The target is a DUF6817 domain-containing protein.

Target sequence: MTAETAAATELLVAKGARAVKHPGGTLLEHLLRVHALLDGWGARPALGLAGLCHAFYGTDGFATSLGDTGRRGELREVIGAEAEGLVYLYGSCERAGTYPTLNRLDGAFADRFAGTARSISPVQRRDFAELTVANELDVLGAVRDADRAEVTALLDLFSSWRALLTDHANQAVEDAY

Starting binder sequence: MSKELYEKAKKAFRKYFKRLDKKKFKNGKEYNQMIAVAWLEFKLELDITDDDEAKEIIKELLK

Here is the predicted structure of the unmutated complex.
């Protein structure tokens, strides 16, 4: 465990991540699994740290937040500007307006913090896709007796992002079918 | 179901399902993919790991 990962974990614990319920246990356990998944896929440190902290500002799919978008320095000082930028990007996503066209370079990114659509760079698009797949596969793994038609539809969405994803992420999607 | 769970489920249903407008998607496949995302997020919001439990909650909301 790197010094940055240890410091980020301490921050998450201080913010109560161990006490927040989440499918499969606690929010902290979910965050640690997402970090481990991205690390196993060979993610660079900033993306791995973003995975660990991805719920810090909340997400479109989970109301609980640990931090405040008005005080971004708190997280940035622990994980750095690149990683914090990815956490902010991830938390800003309005999924219904973003996911359907993510695989297109001209696909809009629906920003729920700003209430507007915006463009993101190719690097941001790939990082966002990789983090999204890691997170959603972890959540999917915590559901029992899932409807196979619904699971297949979700995995087909991720398969449509194939060009954005690493080979490891694409293999994980294929293995989840 | 408790009053607290019912109100939380109703809020989550509006947040994740009622905002999806089929006409805003290119085709039925895209719409169904977003419905699948909404299902996962609904279960996550309610801290539900049992799909049958989630289905029963939806049945109560739609009465």
């Amino acid at each position: 465990m790197t010094a940055e990962t240890a410091a980020a974990t301490e921050l998450l614990v201080a913010k109560g991540a161990r006490a927040v319920k989440h499918p499969g246990g606690t929010l902290l356990e979910h965050l640690l699994r997402v970090h481990a998944l991205l690390d196993g896929w060979g993610a660079r440190p900033a993306l791995g740290l973003a995975g660990l902290c991805h719920a810090f500002y909340g997400t479109d799919g989970f109301a609980t937040s640990l931090g405040d978008t008005g005080r971004r320095g708190e997280l940035r000082e622990v994980i750095g500007a690149e990683a914090e930028g990815l956490v902010y990007l991830y938390g800003s996503c309005e999924r219904a307006g973003t996911y359907p066209t993510l695989n297109r370079l001209d696909g809009a990114f629906a920003d729920r913090f700003a209430g507007t659509a915006r463009s993101i760079s190719p690097v941001q698009r790939r990082d966002f896709a990789e983090l999204t797949v890691a997170n959603e596969l972890d959540v999917l793994g915590a559901v029992r007796d899932a409807d196979r038609a619904e699971v297949t539809a979700l995995l087909d969405l991720f398969s449509s992002w194939r060009a954005l994803l690493t080979d490891h992420a694409n293999q994980a999607v294929e293995d989840a079918y | 179901m408790s009053k607290e769970l019912y109100e939380k489920a109703k809020k989550a249903f509006r947040k994740y399902f009622k905002r999806l407008d089929k006409k805003k998607f290119k085709n039925g496949k895209e719409y169904n993919q977003m419905i699948a995302v909404a299902w996962l997020e609904f279960k996550l919001e309610l801290d539900i790991t049992d799909d049958d439990e989630a289905k029963e909650i939806i049945k109560e909301l739609l009465k």

All structures and binding effects here are model predictions, and experiments might show otherwise.

## Round 1: T49S

The binder's Thr49, in the loop after helix 2, rests against target Pro23 and shares a backbone hydrogen bond with target Arg144. Of the starting design and the T49S variant, the better predicted binder is the starting design, by far, and it remains the incumbent. The variant cannot be placed reliably. Serine lacks threonine's methyl group and may surrender the Pro23 contact with nothing in exchange.

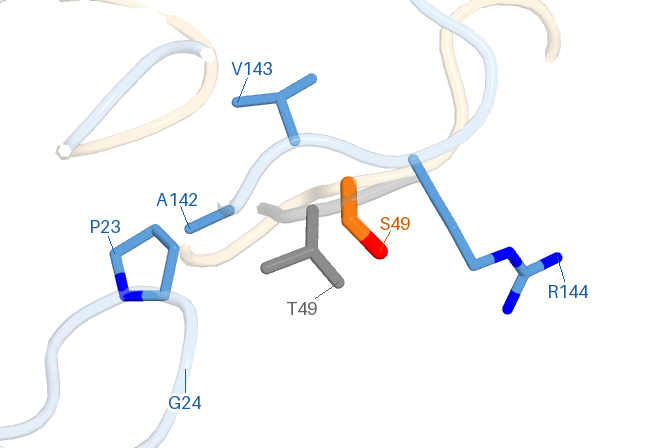
T49S near target Pro23 and Arg144, with the old side chain gray, the new one orange and target residues blue. Throughout, dashed lines are the polar contacts of just the one model drawn; a bond that most other predictions lack is treated as absent in the text.

## Round 2: K15Y+E41D

The binder's Lys15, in helix 1, grazes target Asp60 and Ala63. Its Glu41, in helix 2, lies against target Gly61 and forms a salt bridge with target Arg95. Predicted affinity after K15Y+E41D stands about level with that of the incumbent, which is retained. Tyr15 stays peripheral, and Asp41 keeps both contacts but approaches the like-charged target Glu136. Elsewhere, binder Met34 gains packing on target Arg95, while binder Tyr16 and Arg19 lose polar contacts. These shifts may offset one another.

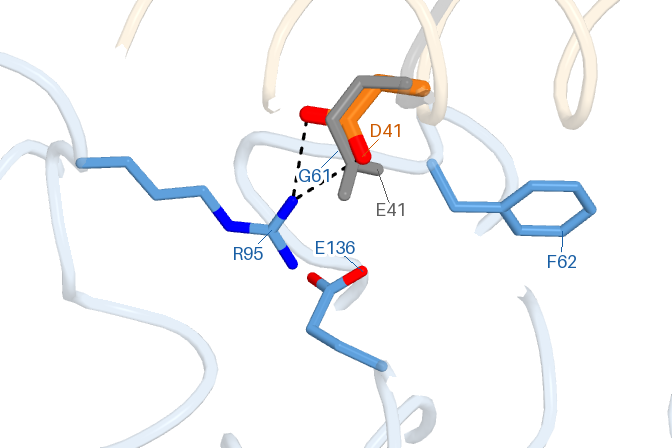
E41D with target Gly61, Phe62, Arg95 and Glu136.

## Round 3: K55R

The binder's Lys55, in helix 3, only brushes target Asp147. With K55R, the binder is predicted to hold the target less firmly, and the mutation is set aside. Arg55 keeps the positive charge but finds no lasting partner. So marginal a contact does little to explain the decline.

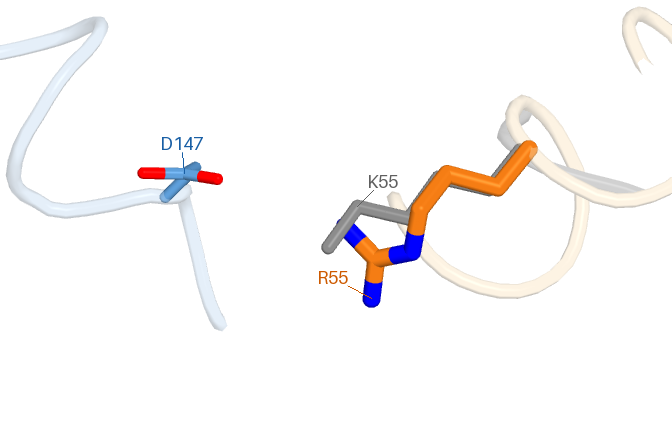
K55R with target Asp147.

## Round 4: L40H+D47G

The binder's Leu40, in helix 2, sits against target Val139, and its loop residue Asp47 against target Lys21. The binder is changed by L40H+D47G, and what follows for predicted binding is severe impairment. The incumbent stays, and no dependable complex emerges for the variant. Polar histidine may suit the hydrophobic surface poorly, and glycine may loosen the loop, but the effects cannot be separated.

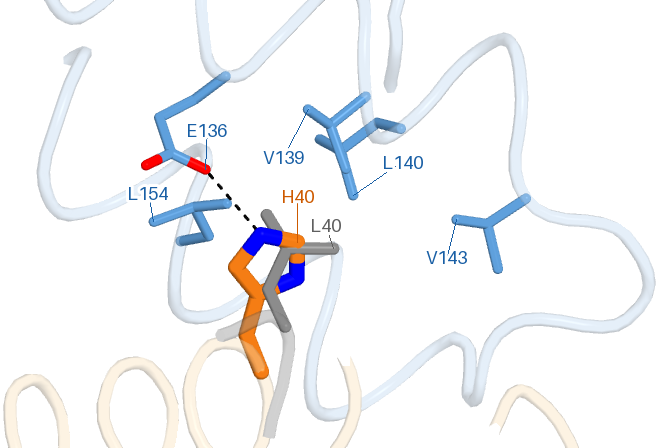
L40H with target Glu136, Val139, Leu140, Val143 and Leu154.

## Round 5: Y16K+T49D

The binder's Tyr16, in helix 1, covers target Asp60 and Gly61 and hydrogen-bonds to the Asp60 backbone. Its Thr49 touches target Pro23 and Arg144. Between the incumbent and the Y16K+T49D variant, neither is clearly the better predicted binder, so the incumbent stays. Lys16 keeps the hydrogen bond without the packing. Asp49 loses Pro23 but retains the backbone bond to Arg144 and adds a salt bridge with it, possibly supplying compensation that serine could not.

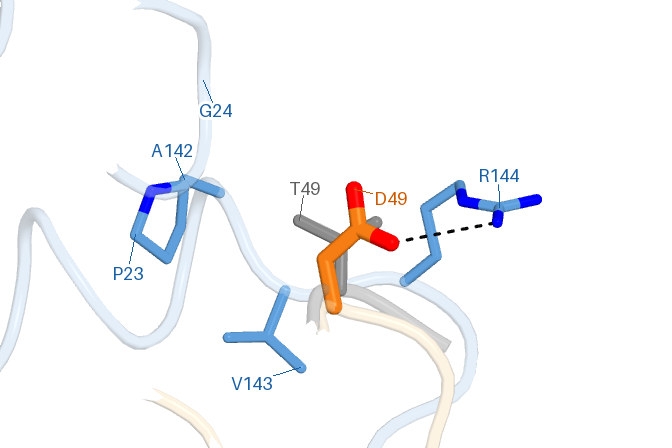
T49D with target Pro23, Ala142, Val143 and Arg144.

## Round 6: E41S+K55R

The binder's Glu41 contacts target Gly61 and pairs with target Arg95, while its Lys55 skims target Asp147. Predicted affinity after E41S+K55R stands far above that of the incumbent, and the variant takes its place.

Ser41 stays against Gly61 without the salt bridge, and Arg55 now forms one with Asp147. Binder Tyr16 moves its hydrogen bond from the backbone of target Asp60 to that of Phe62. Binder Leu40 and Glu45 gain packing on target Leu140 and Ala63, respectively. A small, neutral residue at 41 may let helix 2 seat more closely and bring Arg55 within reach. K55R alone was unfavorable, but E41S is not tested alone, so the gain belongs to the pair.

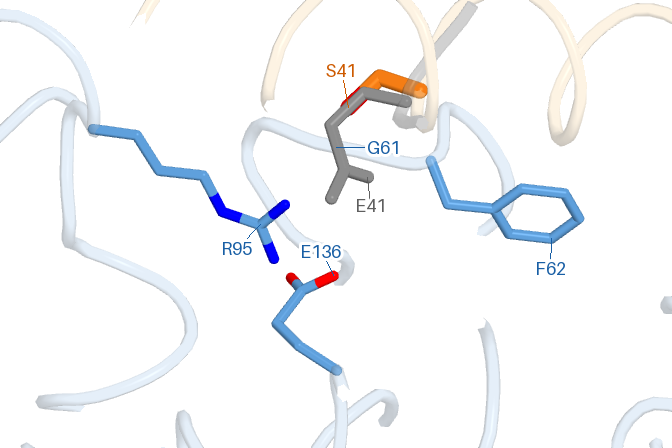
E41S with target Gly61, Phe62, Arg95 and Glu136.

## Round 7: D51A

The binder's Asp51, in helix 3, leans on target Ala146 and hydrogen-bonds to the backbone of target Asp147. With D51A, the binder is predicted to hold the target about as firmly, and Asp51 is kept. Ala51 makes only glancing contacts, but binder Phe25 gains target Ala96, and binder Ala36 and Val37 gain target Leu154. This added packing may balance the loss.

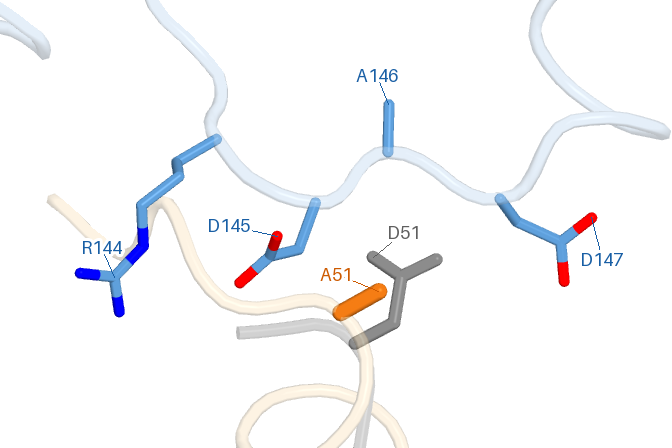
D51A with target Arg144, Asp145, Ala146 and Asp147.

## Round 8: K43M

The binder's Lys43, in helix 2, has no persistent target contact in the incumbent. The mutation is K43M, and what follows for predicted binding is enhancement, making this variant the incumbent. Met43 settles on target Val143, whose hydrophobic side chain probably suits an uncharged, flexible neighbor better than lysine. Binder Ala36 also gains target Ala153 and Leu154, and binder Arg19 hydrogen-bonds to the backbone of target Asp60.

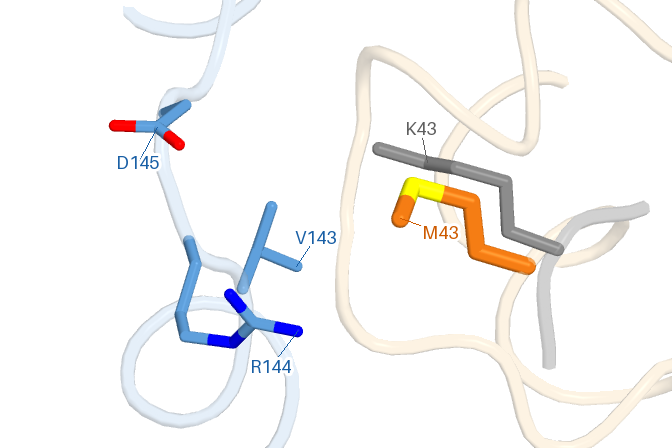
K43M with target Val143, Arg144 and Asp145.

## Round 9: K26L+D51A

The binder's Lys26, in the loop before helix 2, makes no regular contact with the target. Its Asp51 touches target Ala146 and hydrogen-bonds to the backbones of target Arg144 and Asp147. Of the incumbent and the K26L+D51A variant, the incumbent is by far the better predicted binder and is retained. The variant's placement is uncertain. The earlier tolerance of D51A casts suspicion on K26L, perhaps through loop shape, although Asp51 could matter more now that Met43 is present.

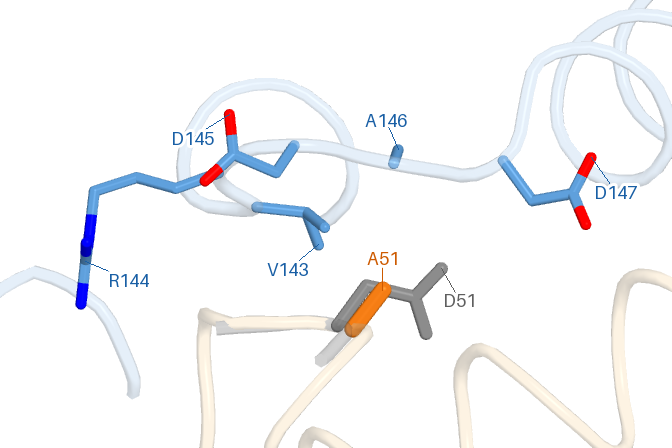
D51A near target Arg144, Ala146 and Asp147, with the variant superposed on the incumbent's pose.

## Round 10: S41V

The binder's Ser41 lies against target Gly61. Predicted affinity after S41V stands far below that of the incumbent, so serine stays. No credible binding arrangement is found. Glutamate, aspartate and serine have all been accommodated here, so size alone is an unlikely cause. Valine's nonpolar branch, immediately beside the helix backbone, may crowd Gly61.

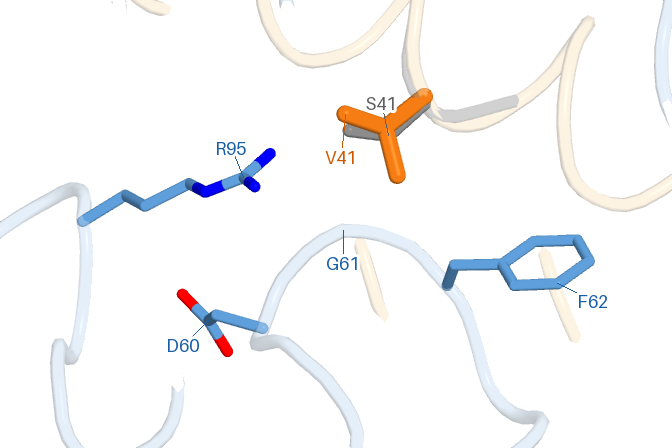
S41V near target Gly61, Phe62 and Arg95, with the variant superposed on the incumbent's pose.

## Round 11: R19K

The binder's Arg19, in helix 1, engages target Asp60 through a salt bridge and a hydrogen bond to its backbone. With R19K, the binder is expected to hold the target about as firmly, and the incumbent is unchanged. Lys19 preserves only the salt bridge, suggesting that positive charge matters more here than the hydrogen bond.

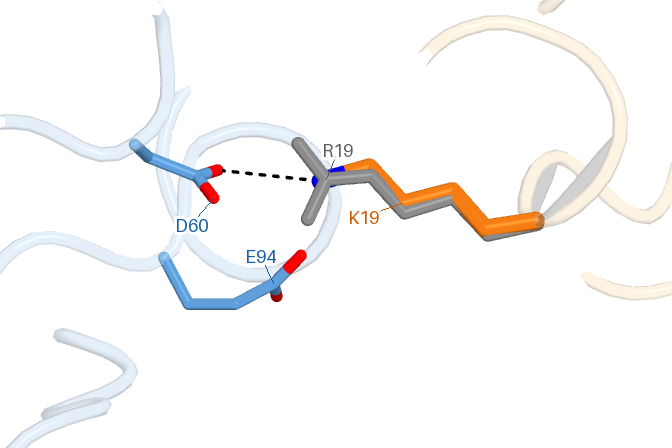
R19K with target Asp60 and Glu94.

## Round 12: E30I

The binder's Glu30, in helix 2, rests on target Pro100. The binder is changed by E30I, and what follows for modelled binding is a large impairment, so Glu30 stays. Ile30 instead contacts target Gly40, and binder Tyr16 and Arg19 lose their hydrogen bonds to the target backbone at Asp60 to Phe62. The binder appears to have moved, although the contacts do not reveal why.

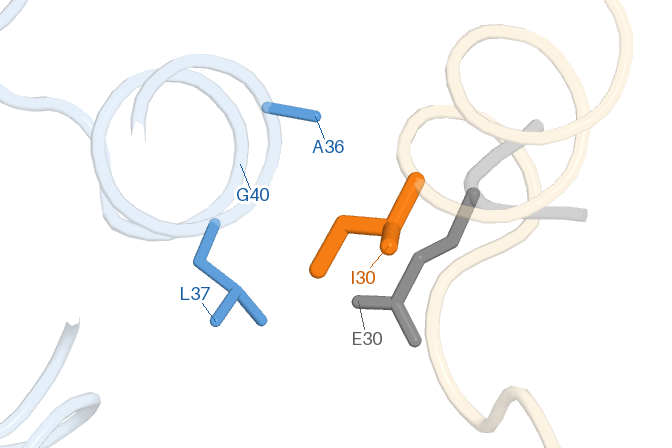
E30I near target Ala36, Leu37 and Gly40, with the old binder superposed on the new pose.

## Round 13: K23V+T49S

The binder's loop residue Lys23 has no stable target partner. Its Thr49 now touches target Pro23 and Ala142, and keeps its backbone bond to target Arg144. Comparing the incumbent with the K23V+T49S variant, predicted binding strongly favors the incumbent, which stays. The variant has no well-defined position on the target. T49S alone behaved similarly, so the missing methyl group may suffice as an explanation, leaving the effect of K23V unknown.

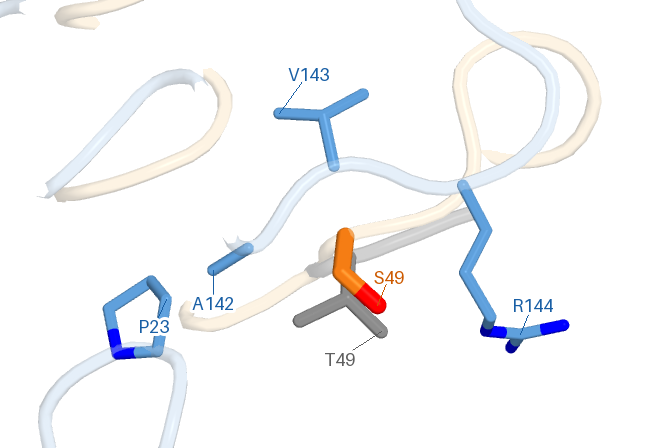
T49S near target Pro23, Ala142 and Arg144, with the variant superposed on the incumbent's pose.

## Round 14: E45A+D47A

The binder's Glu45, in helix 2, lies on target Ala63 and hydrogen-bonds to its backbone. Its Asp47 lightly touches target Lys21, His22 and Pro23. Computed affinity after E45A+D47A stands far below that of the incumbent, and neither mutation is adopted. The complex cannot be modelled with confidence. Alanine cannot supply glutamate's side-chain hydrogen bond, but Asp47 was also replaced in round 4, so either loss could be responsible.

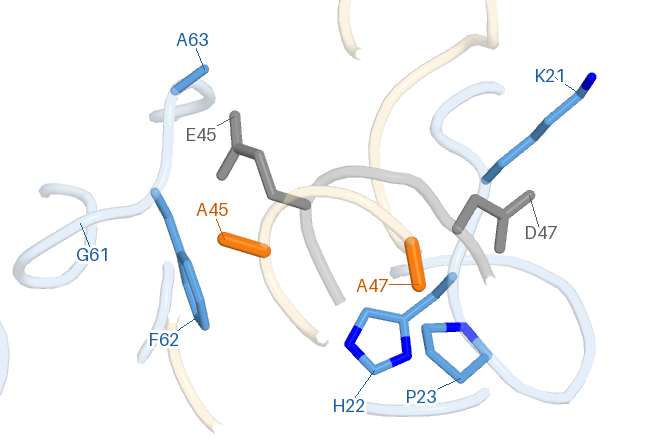
E45A+D47A with target Lys21, His22, Pro23, Phe62 and Ala63.

## Round 15: W39L

The binder's Trp39, in helix 2, spans target Leu140, Val143, Ala146 and Glu150. With W39L, the binder is predicted to hold the target less firmly, and tryptophan is retained. Leu39 reaches only Glu150, probably because it is too small to cover the hydrophobic patch beneath the indole ring. Other contacts shift both ways: binder Leu44 gains target Val139, for example, while binder Ala36 loses target Ala153.

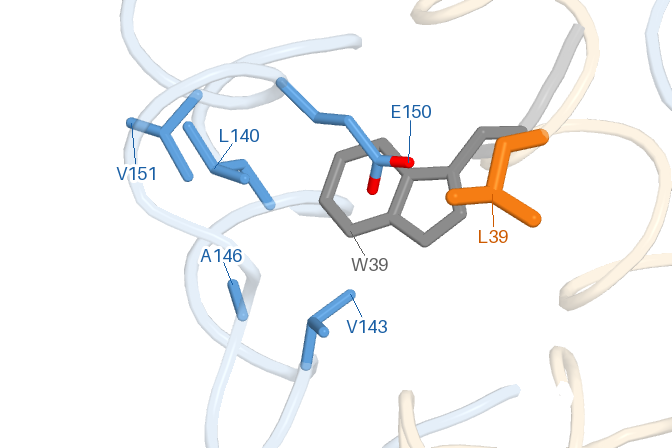
W39L with target Leu140, Val143, Ala146, Glu150 and Val151.

## Round 16: D51Y

The binder's Asp51 contacts target Ala146 and the backbones of target Arg144 and Asp147. The mutation is D51Y, and what follows for predicted binding is no net effect, so the incumbent stays. Tyr51 spreads over target Val143, Asp145 and Ala146 and keeps the Arg144 bond, but loses the one to Asp147. Binder Tyr16 also loses its hydrogen bonds to target Gly61 and Phe62. Broader packing seems to be traded against polar contacts.

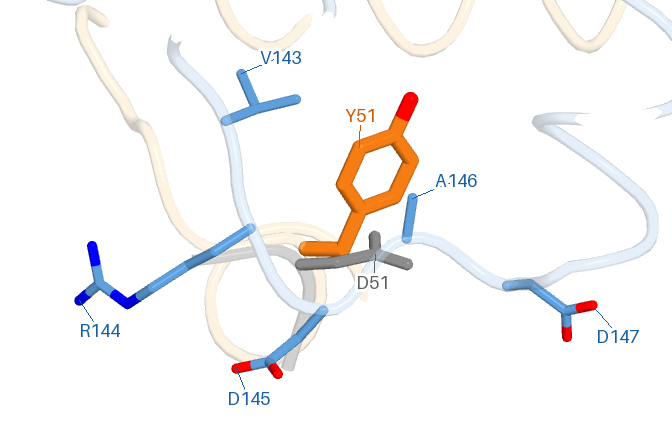
D51Y with target Val143, Arg144, Asp145, Ala146 and Asp147.

## The resulting design

The best design carries E41S+K43M+K55R. Its interface is modelled with confidence, and it is predicted to bind far better than the starting design.

Final binder sequence: MSKELYEKAKKAFRKYFKRLDKKKFKNGKEYNQMIAVAWLSFMLELDITDDDEAREIIKELLK

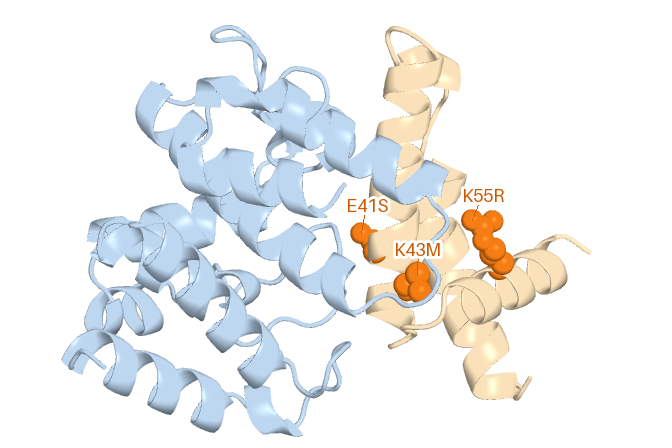
The whole final complex, with the target pale blue, the binder pale orange and side chains that differ from the start as orange spheres.

## What the target favors

The predictions favor a binder whose helix 2 covers the target's hydrophobic surface around Val139, Leu140 and Val143. That calls for a large aromatic residue at binder position 39, methionine over lysine at 43 and probably an aliphatic residue at 40. Facing target Gly61, small, polar Ser41 is preferred, together with Arg55 to pair with target Asp147. Arginine at 55 brings no predicted benefit while Glu41 remains.

Around this core, the predictions support a positive charge at binder position 19 for target Asp60, glutamate at 30 beside target Pro100, and threonine at 49 against target Pro23. Aspartate at 49 is tolerated alongside Lys16. Binder Glu45 and Asp47 are best kept, though their separate roles are unresolved, whereas position 51 accepts alanine or tyrosine as single mutations.

The changes to avoid are valine at 41, serine at 49, isoleucine at 30 and leucine at 39. Hydrophobic replacements of the binder's loop lysines 23 and 26 also warrant caution, although each was tried only in combination.